The surface this binder covers is mostly helical, with exposed aromatic side chains set among charged ones and acidic loops alongside. It belongs to a tRNA 5-hydroxyuridine methyltransferase from Eubacteriales.

Target sequence: MNEFARITSFVRSMAKEDAGALGELYRDAVKHGVPVIRPEARELLKTQLLLKKPKRVLEIGTAVGYSSIYMTGFLSEDAQITTLELSEERTAEARTNIKQLGKEMQIQVICGDAAETLKELPDDTYEFAFVDAAKAQYIYYLPDVLRVLKPGGVIVSDNILQEGEVLESHFLVEKRNRTIHDRMREYLYVLTHDDRLETAILPVGDGMAISVVRELCKESVL

Starting minibinder, 94 residues: GLEQIKEIIEEITGDMMEMIEDFLKQVKELLEQMEEEAMELAEKYAEAGDEKILREIYELLMSYAHKIVNKAMFLMPQLKEGVQEMIKKIRKLN

All structures and binding outcomes here are computed predictions, not measurements.

At the start, the binder's first helix lies against target H170 and F171 and forms salt bridges with K175 and R178. Its second helix crosses target R185, E186, Y189 and V190 and reaches the nearby loops. Each mutant is made from the working design, meaning the best so far.

## Mutant 1: positions 71 and 82

With K to R at position 71 and G to E at position 82, the binder is predicted to be a far looser partner. Binder K71 normally pairs with target E186, while G82 just grazes target F171. The mutant has no reliable pose. A glutamate may crowd the ring where glycine left room, but the two edits cannot be separated, and neither is kept.

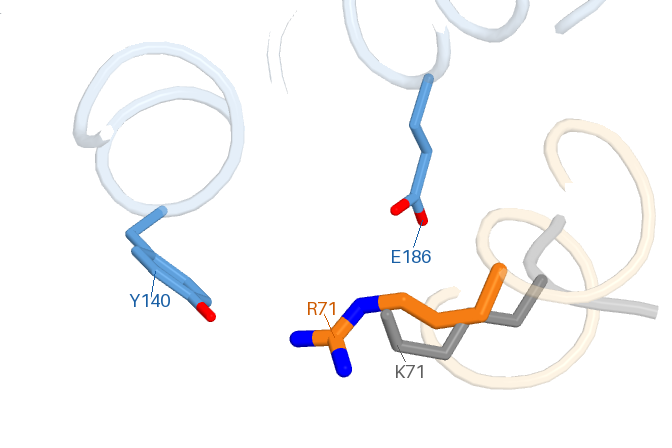
K to R at position 71, overlaid on the earlier design's pose near target Y140 and E186, with the old side chain gray, the new one orange and target residues blue. Only one of the repeated predictions is pictured each time, with dashes for its possible hydrogen bonds; the text follows the consensus of the predictions, so the two can differ.

## Mutant 2: position 59

The mutant with E to R at position 59 is predicted to bind better than the working design. The glutamate, on the second helix, has no stable partner, whereas arginine forms salt bridges with target D123 and D124. Putting a positive charge in place of a negative one beside this acidic loop probably explains the gain. The edit carries forward.

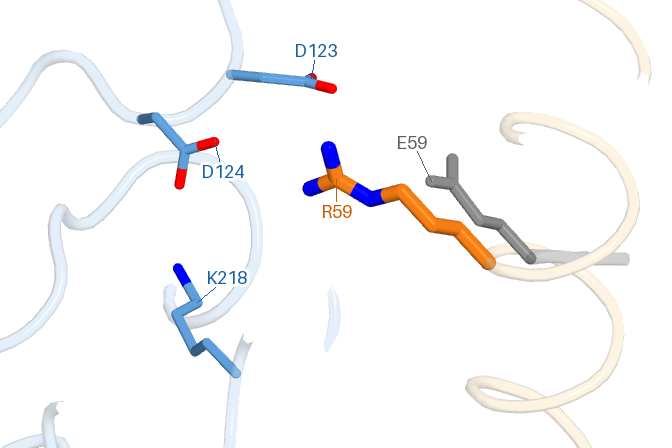
E to R at position 59, with target D123, D124 and K218.

## Mutant 3: position 73

After M to G at position 73, computed affinity stands above that of the working design. Methionine rests against target H193; with glycine, the binder backbone instead hydrogen-bonds to target Y189. Glycine usually costs a helix some stability, but here removing the side chain may allow a closer approach. G73 stays.

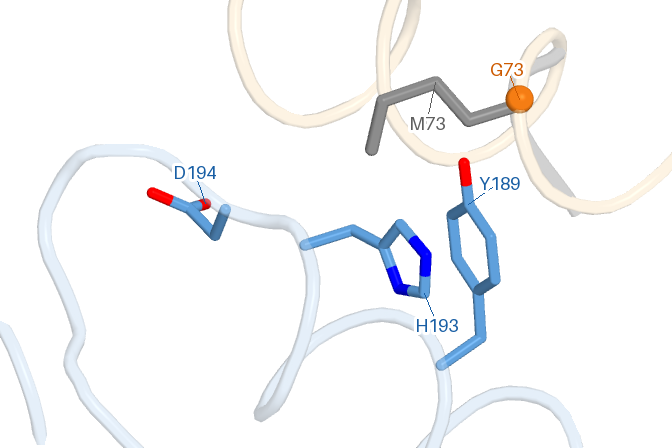
M to G at position 73, with target Y189, H193 and D194.

## Mutant 4: position 81

Set E to H at position 81 against the working design, and modelled binding is far weaker. Binder E81 touches target S169 and forms a salt bridge with R185, while the histidine mutant cannot be placed with confidence. A mostly neutral ring is presumably a poor substitute for a carboxylate facing arginine. E81 is retained.

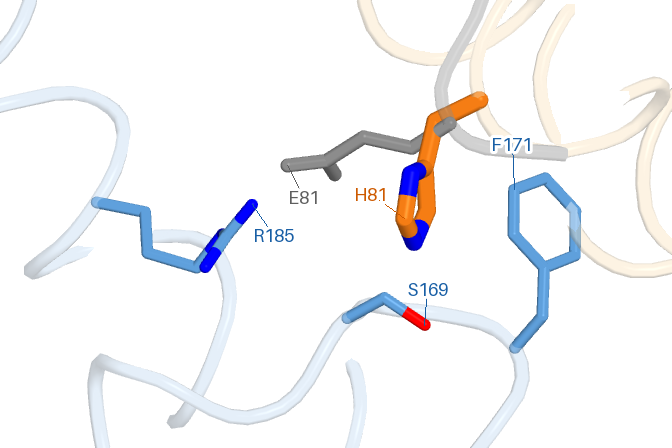
E to H at position 81, with target S169, F171 and R185.

## Mutant 5: positions 12 and 74

With I to T at position 12 and F to V at position 74, the binder is expected to hold the target much less firmly. Binder I12 only brushes target F171, but F74 lies across target R185, E186 and Y189. No dependable pose emerges for the mutant. Losing that broad ring seems the likelier cause, though threonine may contribute. Both edits are dropped.

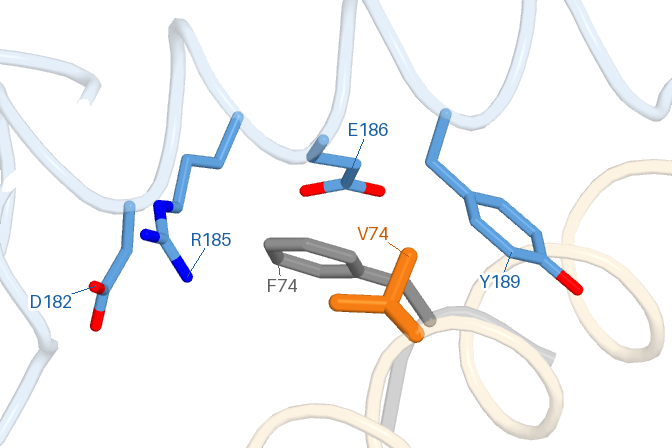
F to V at position 74, with target D182, R185, E186 and Y189.

## Mutant 6: positions 59 and 66

Introducing R to K at position 59 and H to N at position 66 sharply decreases predicted affinity. Lysine keeps the charge but scarcely reaches target D123, where arginine bridges both D123 and D124. Asparagine sits against target R196, as histidine does. This suggests that arginine's reach and forked tip matter, although neither edit is isolated. The working design stands.

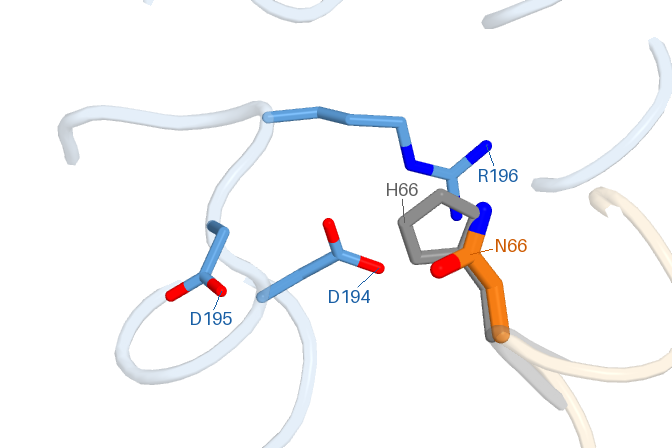
H to N at position 66, with target D194, D195 and R196.

## Mutant 7: positions 74 and 81

If F to I at position 74 and E to W at position 81 are built in, the target is predicted to find the binder a far looser partner. The edits remove both the ring lying against target Y189 and the charge paired with target R185, and no trustworthy pose remains. Either loss could be responsible, as could tryptophan's bulk. Neither edit goes forward.

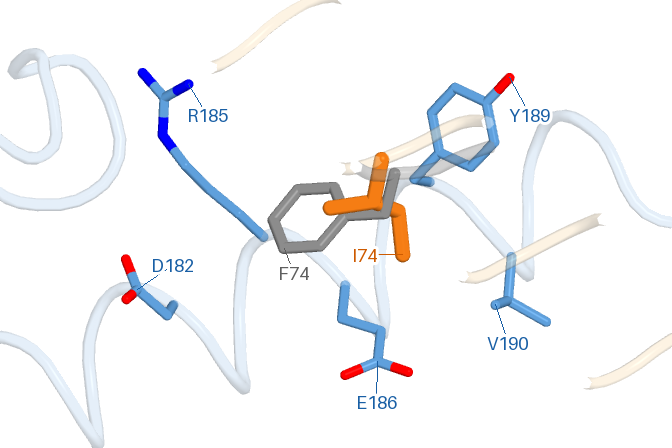
F to I at position 74, with target D182, R185, E186, Y189 and V190.

## Mutant 8: positions 19 and 67

Next to the working design, the mutant with M to L at position 19 and K to Q at position 67 is modelled to bind better. Leucine keeps methionine's contact with target H170 but not with F171, and glutamine meets target P143 as lysine does. Elsewhere, binder Q78 gains a hydrogen bond to target D182. The edited positions show no obvious gain, so a small resettling of the interface may be responsible. Both edits are kept.

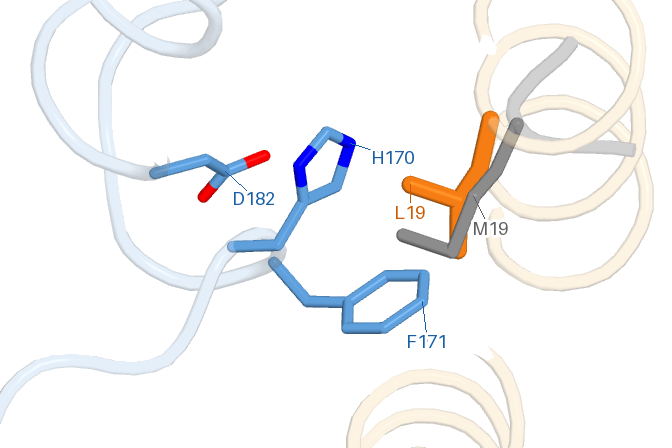
M to L at position 19, with target H170, F171 and D182.

## Mutant 9: position 74

After F to Y at position 74, predicted affinity falls below that of the working design. Tyrosine covers the same target residues, R185, E186 and Y189. Meanwhile binder L19 picks up target F171, and binder Y58 loses target L222. These shifts do not clearly explain the drop; partly burying a hydroxyl may carry a cost. F74 stays.

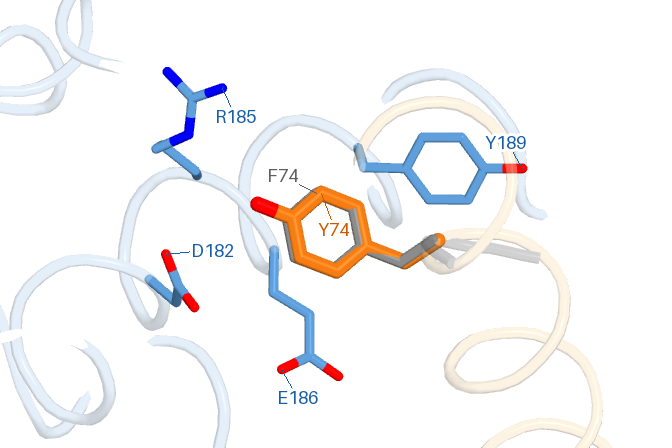
F to Y at position 74, with target D182, R185, E186 and Y189.

## Mutant 10: positions 70 and 81

Compare N to K at position 70 plus E to D at position 81 with the working design, and computed binding is far weaker. Lysine still touches target V190 and D194, but trades asparagine's hydrogen bond to D194 for one to the backbone of target H193. Aspartate keeps target S169 and the R185 salt bridge, and adds F171.

Binder E37 also pairs with target K119, and binder K71 settles against target E186, so added contacts alone are a poor guide. The lost D194 bond or strain from the shorter acid may outweigh them. Both edits are discarded.

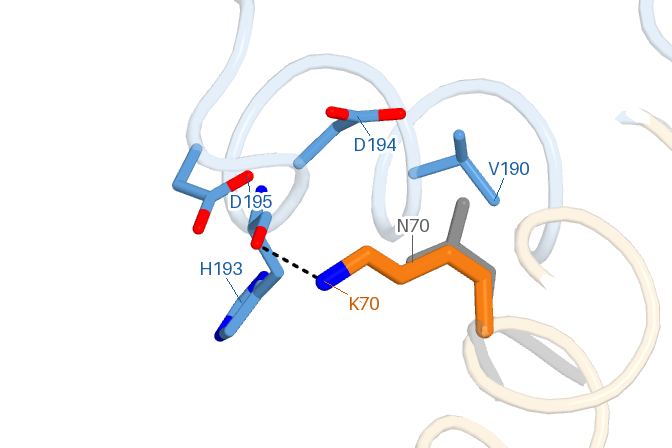
N to K at position 70, with target V190, H193, D194 and D195.

## Mutant 11: position 70

With N to G at position 70, the binder is predicted to hold the target less firmly. Glycine only skims target Y189 and V190, giving up asparagine's packing against V190 and its hydrogen bond to D194. Both replacements at this position lose that bond, which suggests it is useful. N70 remains.

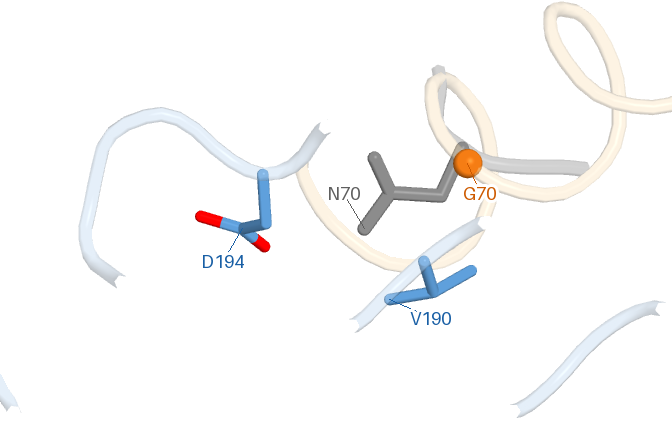
N to G at position 70, with target V190 and D194.

## Mutant 12: positions 56 and 77

Introducing E to K at position 56 and P to M at position 77 increases predicted affinity. Binder E56 has no lasting contact, while lysine just reaches target D123. Methionine, like proline, lies against target Y189, and binder L19 gains contact with target F171. Lysine may suit the acidic loop, and removing proline may relax the second helix, but the credit cannot be divided. Both edits join the working design.

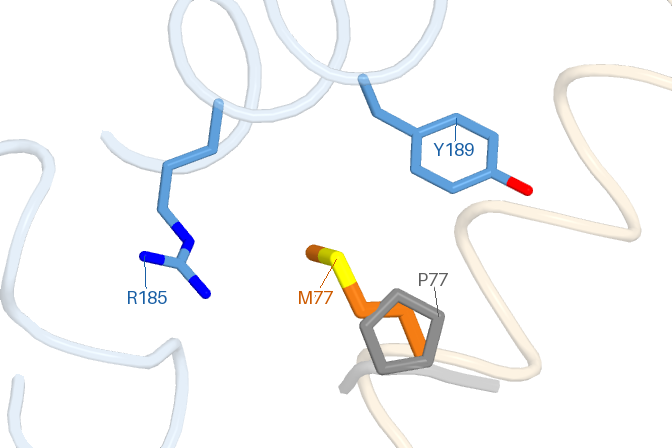
P to M at position 77, with target R185 and Y189.

## Mutant 13: position 44

After K to E at position 44, computed affinity stands about level with that of the working design. Neither side chain at this first-helix position engages the target consistently, which is probably why reversing the charge matters so little. The edit is not kept.

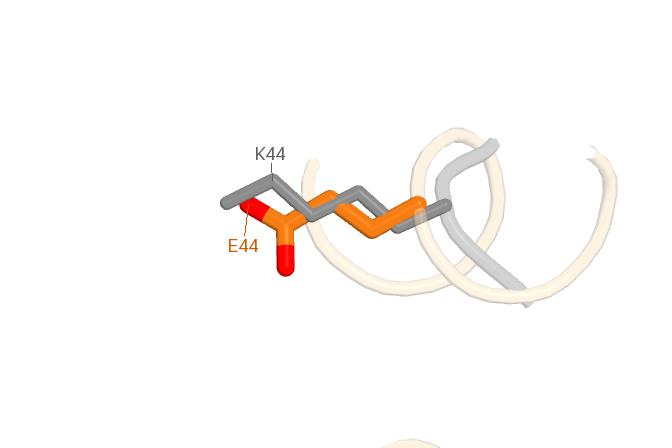
K to E at position 44, with no target residue near enough to draw.

## Mutant 14: positions 12 and 74

Take I to L at position 12 with F to Y at position 74, and predicted binding is weaker than the working design's. Leucine rests on target F171, as isoleucine now does. Tyrosine keeps the ring's contacts and adds a hydrogen bond to the backbone of target D182, while binder Y58 loses target V221. Tyrosine is the likelier cause despite that bond, given its result alone. Neither edit is retained.

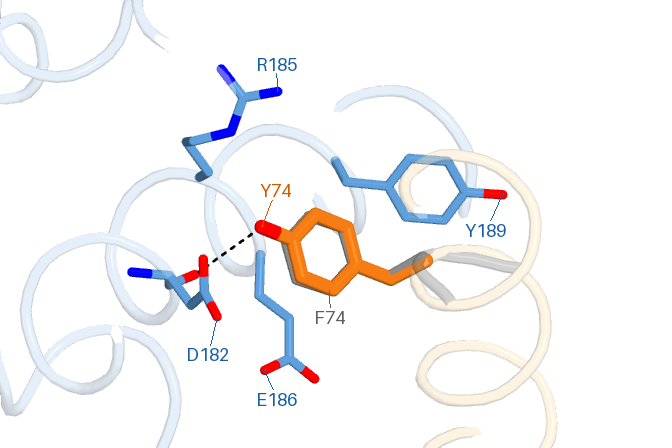
F to Y at position 74, with target D182, R185, E186 and Y189.

## Mutant 15: position 58

With Y to W at position 58, the binder is expected to hold the target about as firmly. Tyrosine lies against target V221 and L222, whereas tryptophan finds no steady partner. Those contacts near the end of the target chain therefore seem to contribute little. Y58 is left in place.

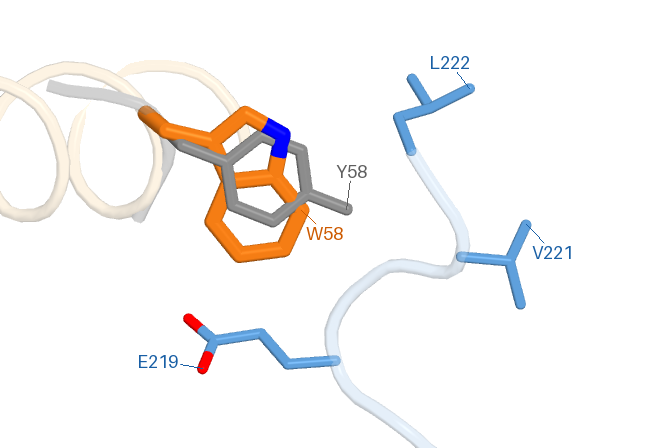
Y to W at position 58, with target E219, V221 and L222.

## The resulting design

The best design overall: GLEQIKEIIEEITGDMMELIEDFLKQVKELLEQMEEEAMELAEKYAEAGDEKILRKIYRLLMSYAHQIVNKAGFLMMQLKEGVQEMIKKIRKLN

It carries L19, K56, R59, Q67, G73 and M77, has a confidently modelled interface, and is predicted to bind far better than the start.

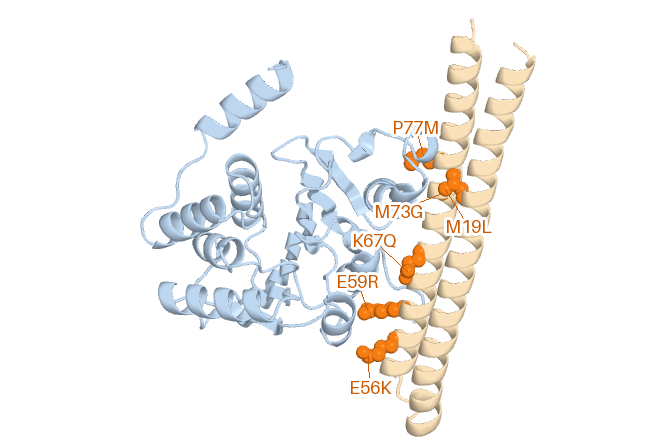
The whole final complex, with the target pale blue, the binder pale orange and side chains that differ from the start as orange spheres.

For this target, the predictions favor a second helix with phenylalanine at 74 over target R185, E186 and Y189, glutamate at 81 facing R185, asparagine at 70 bonding to D194, and arginine at 59 spanning D123 and D124. They prefer glycine to methionine at 73, and support binder L19 with Q67, and K56 with M77, as pairs. On the first helix, hydrophobic residues at 12, 16 and 19 surround target F171, while acids at 15 and 18 meet the basic patch of target K175 and R178.

The predictions argue against tyrosine at binder position 74, histidine at 81, glycine at 70 and glutamate at 59. Less certainly, since these edits come only in pairs, they also disfavor valine or isoleucine at 74, lysine at 59 or 70, aspartate or tryptophan at 81, and glutamate at 82.